# Notes on a Nanobody Against a Pseudomonas Cytoplasmic Protein

The target is a cytoplasmic protein from Pseudomonas, possibly one domain of it.

Target sequence: MNHFDTELEKSLKTDNIHYERLPKKDEENLINKIQQKITFSGSQINWKILQNATDLSHIDKSLAFSEISEKLNSLGVQRVIFLGDSAIEYAYSIAIADLRRALDIFAEFPQHTYIFPEQLHWIACLAFEGHIDYADLPYDEA

Starting nanobody sequence: QVQLQESGGGLVQPGGSLRLSCAASGTTSGLLAMGWYRQAPGKERELVASILKSDRKYYAESVEGRFTISRDNVKNTLYLQMNSLKPEDTAMYYCRDEYTKSWGQGTQVTVSS

Modelled complex:
């Protein structure tokens, strides 16, 4: 576990955030689902082709994080996945009640942070440079 | 591509002080997450200090209380203030942009009685 994951977990514990570090096999499955459902333009999600894509980059960060939290709460999920593309090695499952505080912590790390429910029918990205976007994704067929 | 150039190294006696600088140029994220690392001869490169987006700072135990990391985003410069230097602080010191994973070329610090 690299030093960024160590610092992240210390911060989560200090704030009494309930989290689970996902096994690498589960993380690999999530990455595969993302790659199947999402087209990337370089290092960024191609938001232009997704439904209900919303750009929050022009509003206050605190308000943007509150909107992301409200959207995820409205989906009725109990846990949310945080996945980084660089500094943080592992994916993390965060309890919905702790979501707003977790957003502040994860945004500090030098990576793009993807935030989504396990079913991956919605996704947000906190780009390290400050871009904040979210969109709907199609549901998986049974 | 970001380019990083360290300076401020040199020879100093135990108990002395040095201030390292790392000038950044090229395409950067604005020095949002940066680190100082060091490598002594025959050892692996190790983290000394890091500074995150909100100015949150982390230090290796061996330097805590003696070293201070800081940055100036107007000048695009990262700093390491090193006080109470010890012979075991002797190493090549590198700055790193933690997002792009780019390294500087290093500056030598030698602490010798």
């Amino acid at each position: 576990m690299n030093h960024f994951d160590t610092e992240l977990e210390k911060s989560l514990k200090t704030d009494n955030i309930h989290y689970e570090r996902l096994p690498k096999k589960d993380e690999e499955n999530l990455i595969n689902k993302i790659q199947q459902k999402i087209t990337f333009s370089g290092s960024q999600i191609n938001w232009k082709i997704l439904q209900n894509a919303t750009d929050l980059s022009h509003i206050d960060k605190s308000l943007a994080f509150s909107e992301i939290s409200e959207k995820l709460n409205s989906l009725g999920v109990q846990r949310v996945i945080f996945l980084g593309d660089s500094a943080i090695e592992y994916a993390y499952s965060i309890a919905i009640a702790d979501l707003r505080r977790a957003l502040d912590i994860f945004a500090e790390f030098p990576q793009h942070t993807y935030i989504f429910p396990e079913q991956l029918h919605w996704i947000a990205c906190l780009a390290f440079e400050g871009h904040i976007d979210y969109a709907d994704l199609p549901y998986d067929e049974a | 591509q970001v380019q990083l150039q360290e300076s401020g190294g040199g020879l100093v006696q135990p108990g002395g002080s040095l201030r390292l600088s790392c000038a950044a140029s090229g395409t950067t994220s604005g020095l949002l997450a940066m680190g100082w690392y060091r490598q002594a001869p025959g050892k692996e490169r190790e983290l000394v200090a890091s500074i995150l987006k909100s100015d949150r700072k982390y230090y290796a135990e061996s330097v805590e209380g003696r070293f201070t990391i800081s940055r100036d985003n107007v000048k695009n410069t990262l700093y390491l203030q090193m006080n109470s230097l010890k012979p075991e602080d002797t190493a090549m010191y590198y700055c790193r942009d933690e997002y792009t994973k780019s390294w500087g070329q290093g500056t030598q610090v030698t602490v010798s009685s």

Every structure and every binding effect below is computed, not measured, and may be mistaken. Residues are numbered sequentially along each chain.

## 1. Threonine 28 to serine

The mutation is in CDR1 of the nanobody, where Thr28 has no steady contact with the target. Serine keeps the hydroxyl and drops a methyl group.

The predicted effect is neutral, so the starting design remains the best design so far. Ser28 finds no steady contact either, and a small change at a residue that touches nothing would be expected to matter little.

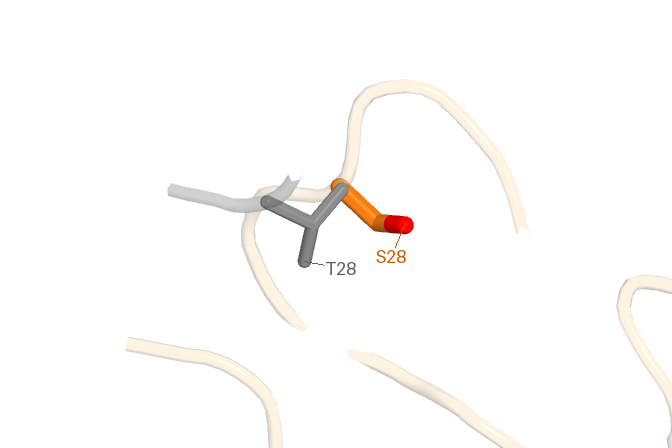
Threonine 28 to serine, with the old side chain in gray and the new one in orange; no target residue is close enough to be drawn. These views use one predicted model apiece and draw its polar contacts as dashes; the discussion ignores those that don't recur across predictions.

## 2. Leucine 32 to glutamate, serine 54 to glycine, arginine 56 to lysine, glutamate 98 to tyrosine

Four mutations arrive together. In CDR1, Leu32 rests against the target's Phe128. In CDR2, Ser54 hydrogen-bonds to the target's Glu108 through both backbone and side chain, and Arg56 hydrogen-bonds to the target's Ser11. In CDR3, Glu98 lies against the target's Phe4 and Pro110.

The predicted effect is strongly negative, and the best design so far is unchanged. The model finds no reliable placement for this variant, so its contacts can't be read. One likely contributor is Glu32, which puts a negative charge where a greasy side chain met Phe128, but the four mutations can't be separated.

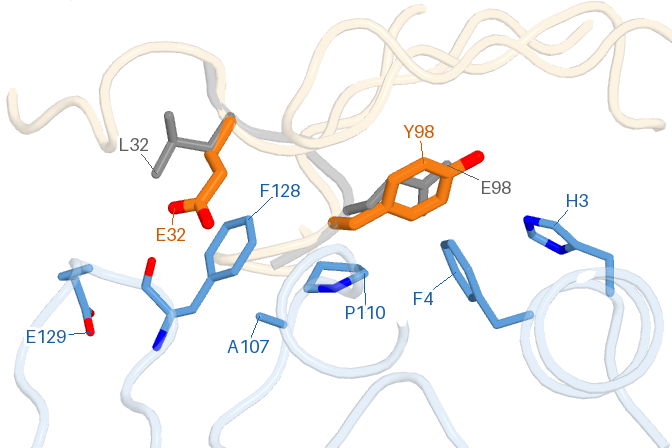
Glutamate 98 to tyrosine and leucine 32 to glutamate, laid onto the earlier design's pose, near the target's His3, Phe4, Pro110 and Phe128.

## 3. Lysine 53 to arginine

Lys53, in CDR2, bridges two parts of the target. Its backbone hydrogen-bonds to Glu108, its side chain hydrogen-bonds to the backbone of Phe128, and it lies against both residues.

The predicted effect is positive, and Arg53 is carried forward in the new best design so far. Arginine keeps all of these contacts while coming close to the target's Lys61, a like charge that should not help. The listed contacts therefore don't explain the gain.

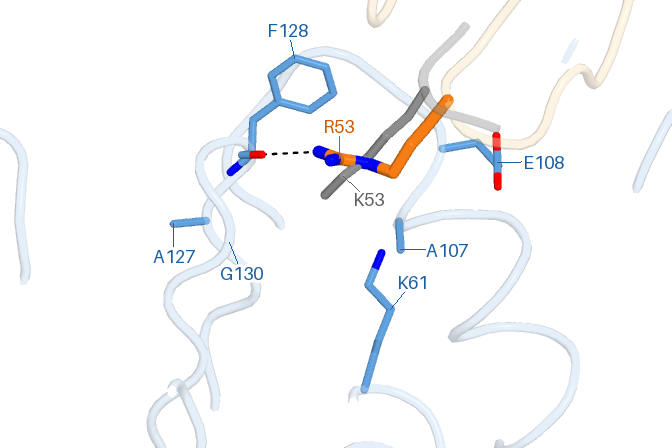
Lysine 53 to arginine, near the target's Lys61, Glu108 and Phe128.

## 4. Serine 54 to asparagine

Ser54 holds the target's Glu108 with two hydrogen bonds, one from its backbone and one from its side chain. Asparagine is also polar, but larger.

The predicted effect is negative, and serine stays. Asn54 still hydrogen-bonds to Glu108 through its side chain and rests against it, but the backbone bond is gone. So is a hydrogen bond between the nanobody's Ser50 and the target's Glu7. These losses may account for the result.

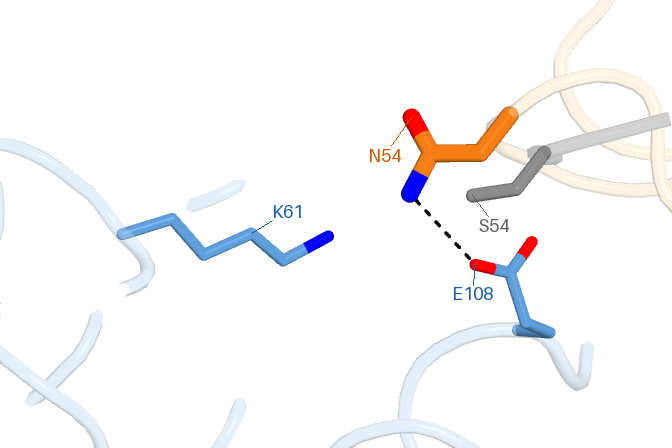
Serine 54 to asparagine, near the target's Lys61 and Glu108.

## 5. Threonine 28 to isoleucine, leucine 32 to lysine, arginine 53 to lysine, tyrosine 58 to histidine

Thr28 still touches nothing steadily, and Leu32 covers the target's Phe128. Arg53 holds Glu108 and Phe128 as described above. Tyr58, in CDR2, lies against the target's Glu7. The third mutation returns position 53 to its starting residue.

The predicted effect is negative, and none of the four is kept. His58 actually gains, reaching the target's His3 and hydrogen-bonding to Glu7, and Lys32 still touches Phe128. Lys53, however, keeps only its contact with Phe128, and Ser50 again loses its bond to Glu7. The weakened hold on Glu108 is a plausible cause, though the mutations aren't tested apart.

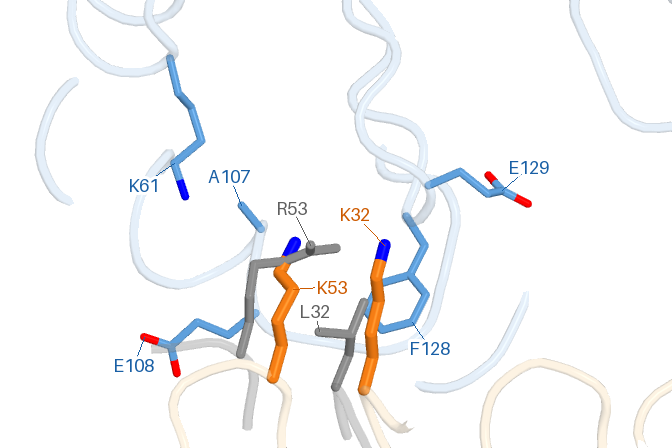
Arginine 53 to lysine and leucine 32 to lysine, near the target's Lys61, Glu108, Phe128 and Glu129.

## 6. Alanine 33 to leucine, serine 54 to asparagine

Ala33, in CDR1, is a small residue against the target's Pro110. Ser54 makes its two hydrogen bonds to the target's Glu108. The asparagine has been seen alone; the leucine is new.

The predicted effect is strongly negative, and the best design so far stands. No dependable pose emerges. Asparagine 54 alone costs less in the same background, so the leucine probably adds to the harm, perhaps because it is too bulky for the space beside Pro110.

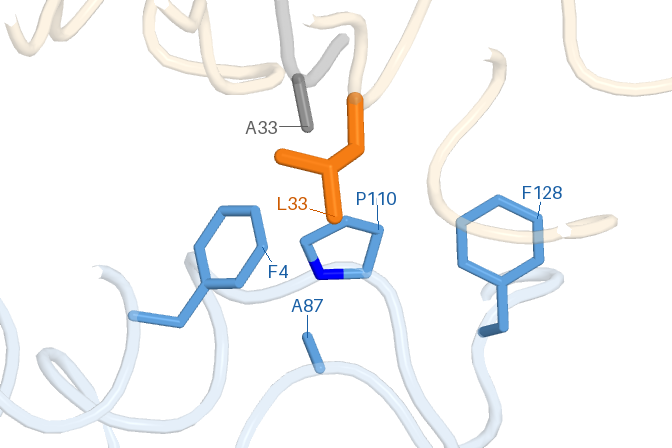
Alanine 33 to leucine, near the target's Phe4, Ala87, Pro110 and Phe128.

## 7. Serine 50 to asparagine, leucine 52 to serine, arginine 56 to lysine, tyrosine 58 to histidine

All four mutations fall in CDR2. Ser50 hydrogen-bonds to the target's Glu7, Leu52 covers Glu108 and Phe109, Arg56 has only light contact with Ser11, Ile105 and Glu108, and Tyr58 lies against Glu7.

The predicted effect is negative, and the set is dropped. His58 hydrogen-bonds to Glu7, and the nanobody's Tyr99 gains bonds to the target's Asp85 and Ser86. Against that, Asn50, Ser52 and Lys56 make only light contacts, and Arg53 loses its backbone bond to Glu108 and its contact with Phe128. Small, polar serine probably covers Phe109 poorly, but its share of the loss is unknown.

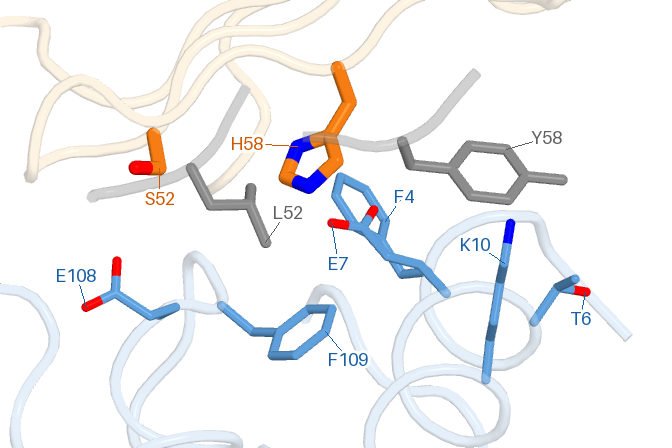
Leucine 52 to serine and tyrosine 58 to histidine, near the target's Phe4, Glu7, Glu108 and Phe109.

## 8. Serine 50 to aspartate, tyrosine 58 to phenylalanine

Ser50 hydrogen-bonds to the target's Glu7, and Tyr58 lies against the same residue. One mutation brings in a negative charge; the other removes a hydroxyl but keeps the aromatic ring.

The predicted effect is strongly positive, and both mutations enter the new best design so far. Phe58 still rests against Glu7, while Asp50 gives up its hydrogen bond and sits near Glu7 as a like charge. The contacts alone don't explain so large a gain, and the pair isn't split.

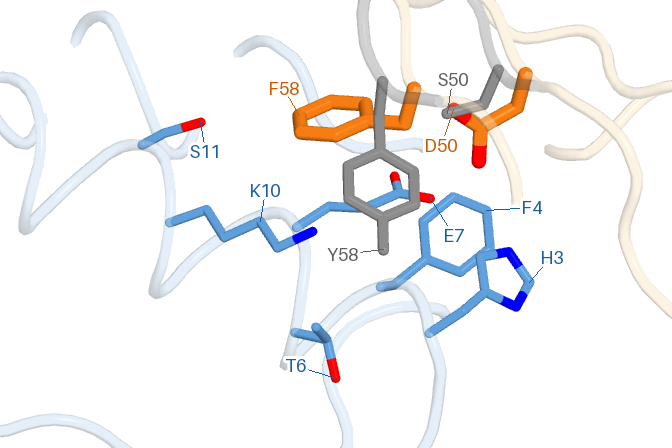
Tyrosine 58 to phenylalanine and serine 50 to aspartate, near the target's His3, Phe4, Glu7 and Ser11.

## 9. Threonine 28 to serine, leucine 52 to isoleucine

Thr28 remains without steady contact. Leu52 covers the target's Glu108 and Phe109, and isoleucine is an equally greasy side chain of a different shape.

The predicted effect is negative, so both original residues stay. Ile52 keeps the contacts with Glu108 and Phe109, but Arg53 loses its backbone hydrogen bond to Glu108. The altered shape at position 52 may disturb its neighbor, although the serine can't be ruled out.

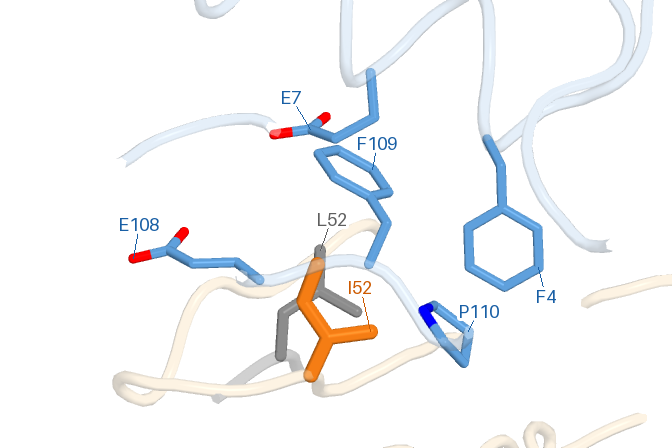
Leucine 52 to isoleucine, near the target's Phe4, Glu108, Phe109 and Pro110.

## 10. Alanine 33 to glycine

In the current best design so far, Ala33 rests against both Pro110 and Phe128 of the target. Glycine has no side chain beyond a hydrogen.

The predicted effect is negative, and alanine stays. Gly33 makes only faint contact with those two residues, and Arg53 loses its contact with Phe128. There are gains too: Asp50 hydrogen-bonds to the target's His3, and Tyr99 bonds through its backbone to Ser86. The lost methyl contact probably outweighs them here.

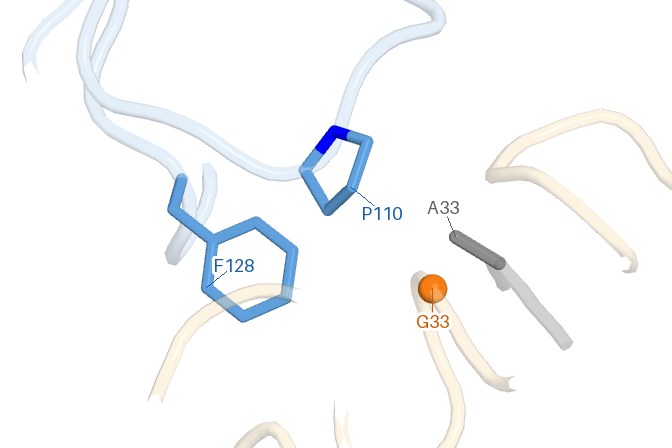
Alanine 33 to glycine, near the target's Pro110 and Phe128.

## 11. Leucine 32 to asparagine, alanine 33 to glycine, leucine 52 to isoleucine, serine 54 to asparagine

Leu32 and Ala33 both touch the target's Phe128, and Ala33 also meets Pro110. Leu52 covers Glu108 and Phe109, and Ser54 holds Glu108 with two hydrogen bonds. Three of these mutations have appeared before; asparagine 32 is new.

The predicted effect is positive, and all four are carried into the new best design so far. Asn32 still touches Phe128, Ile52 adds Pro110, and Asn54 keeps one bond to Glu108. In CDR1, Thr28 now reaches Phe128 and Glu129, while Ser29 hydrogen-bonds to the backbone of Phe128. These new loop contacts may offset what is lost. Mutations that fare badly in one background can evidently be tolerated in another, and no single one earns the credit.

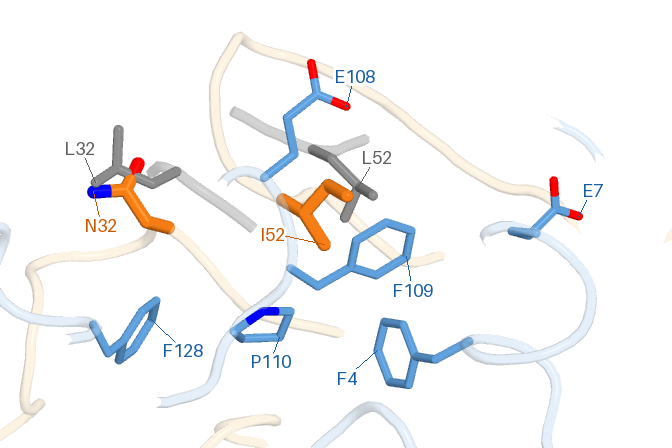
Leucine 52 to isoleucine and leucine 32 to asparagine, near the target's Glu108, Phe109, Pro110 and Phe128.

## 12. Serine 29 to tyrosine, isoleucine 52 to phenylalanine, arginine 53 to glutamate, lysine 101 to histidine

Ser29 hydrogen-bonds to the backbone of the target's Phe128. Ile52 covers Glu108, Phe109 and Pro110. Arg53 bonds to the backbones of Glu108 and Phe128, and Lys101, in CDR3, only grazes Ser86.

The predicted effect is strongly negative, and the best design so far holds. The variant has no trustworthy pose. Glu53 would set a negative charge beside the target's Glu108, a likely source of repulsion, but three other mutations share the result.

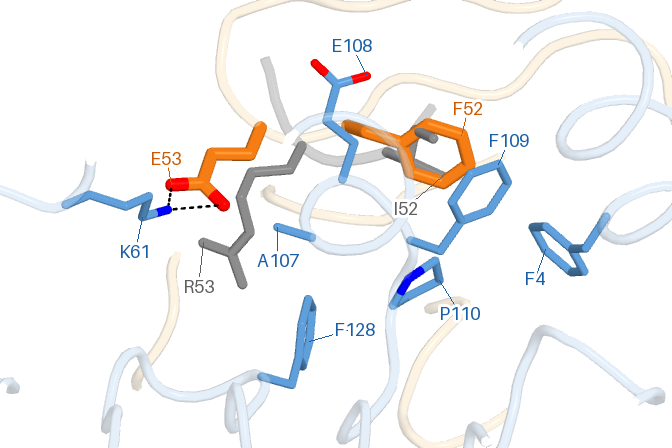
Isoleucine 52 to phenylalanine and arginine 53 to glutamate, near the target's Lys61, Glu108, Phe109 and Phe128.

## 13. Tyrosine 99 to leucine

Tyr99, in CDR3, is the busiest residue at the interface. It hydrogen-bonds to the target's Asp85 and His112, bonds through its backbone to Ser86, and lies against Asp85, Ser86, Pro110, Gln111 and Phe128.

The predicted effect is strongly negative, and tyrosine stays. Leu99 keeps the backbone bond and the contacts with Pro110, Gln111 and Phe128, but the bonds to Asp85 and His112 vanish. Leucine has no hydroxyl to replace them, which is the likely reason. Ser29 also loses its bond to Phe128.

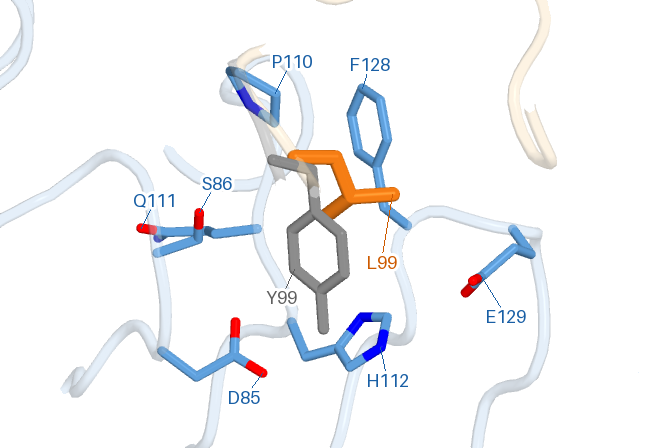
Tyrosine 99 to leucine, near the target's Asp85, Ser86, Pro110, His112 and Phe128.

## 14. Isoleucine 52 to valine, phenylalanine 58 to aspartate

Ile52 covers the target's Glu108, Phe109 and Pro110, and Phe58 rests against Phe4 and Glu7. Valine is a modest trim; aspartate swaps an aromatic ring for a charge.

The predicted effect is strongly negative, and neither mutation is kept. No reliable pose is found. Asp58 is the likelier culprit, since it loses the ring that met Phe4 and brings a negative charge towards Glu7, but valine isn't tested alone.

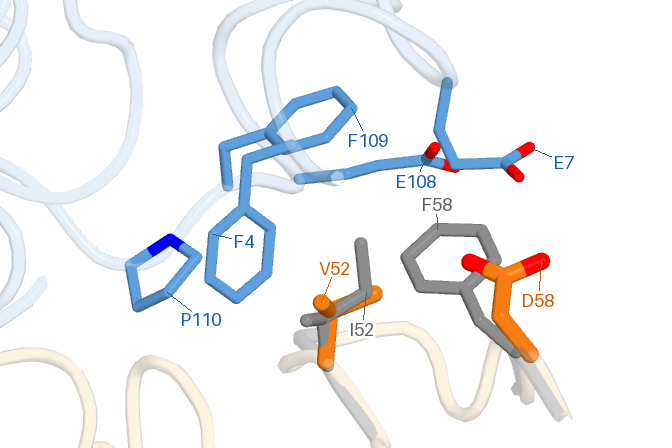
Phenylalanine 58 to aspartate and isoleucine 52 to valine, laid onto the earlier design's pose, near the target's Phe4, Glu7, Glu108 and Phe109.

## 15. Isoleucine 52 to tyrosine

Ile52 once more covers the target's Glu108, Phe109 and Pro110. Tyrosine is larger, aromatic and partly polar.

The predicted effect is strongly negative, and isoleucine stays. Tyr52 meets Phe4 and Phe109 but leaves Glu108 and Pro110. Around it, Arg53 and Asn54 lose their hydrogen bonds to Glu108, and Phe58 loses Phe4. The larger ring probably pushes its neighbors out of place.

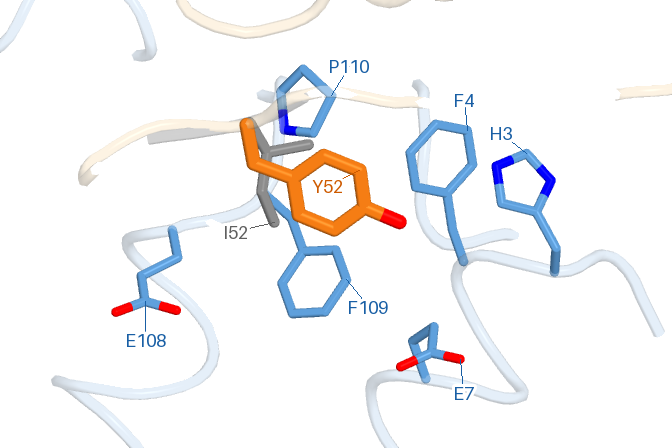
Isoleucine 52 to tyrosine, near the target's Phe4, Glu7, Glu108, Phe109 and Pro110.

## The final design

The overall best is the design from section 11. It differs from the start by asparagine 32, glycine 33, aspartate 50, isoleucine 52, arginine 53, asparagine 54 and phenylalanine 58, and its predicted gain over the start is large.

Final nanobody sequence: QVQLQESGGGLVQPGGSLRLSCAASGTTSGLNGMGWYRQAPGKERELVADIIRNDRKFYAESVEGRFTISRDNVKNTLYLQMNSLKPEDTAMYYCRDEYTKSWGQGTQVTVSS

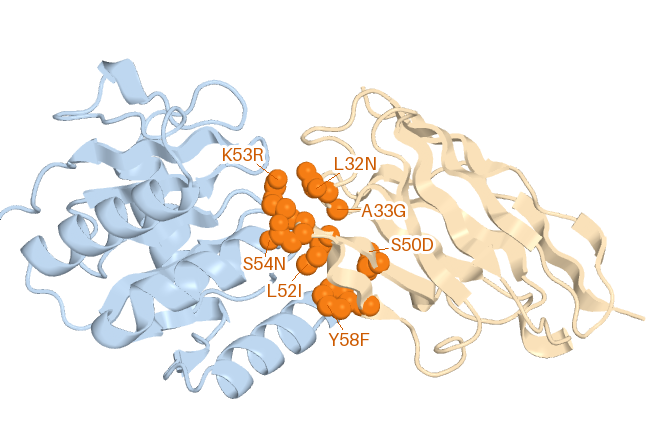
The whole final complex, with the target in pale blue, the nanobody in pale orange, and the side chains that differ from the start as orange spheres.

## What this target wants from a binder

The predictions favor a tyrosine at position 99, where a ring and a hydroxyl together serve the target's Asp85, His112 and Pro110. This is the clearest lesson, because leucine was tested there alone.

Position 52 favors a mid-sized greasy side chain over Phe109 and Pro110. Tyrosine alone does badly, and serine and phenylalanine appear only in losing sets. Position 53 favors arginine, which holds Glu108 and the backbone of Phe128; a negative charge there looks unwise. Position 58 seems to suit an aromatic ring against Phe4 and Glu7, and aspartate is best avoided. Aspartate 50 arrives with phenylalanine 58 in a large gain, so its own value is uncertain, though it later hydrogen-bonds to His3.

Position 33 appears to need a small residue, and position 54 a small polar one facing Glu108. Which is better, alanine or glycine, serine or asparagine, seems to depend on the surroundings. Position 32 accepts asparagine against Phe128 in the final combination, while the charged residues tried there appear only in losing sets.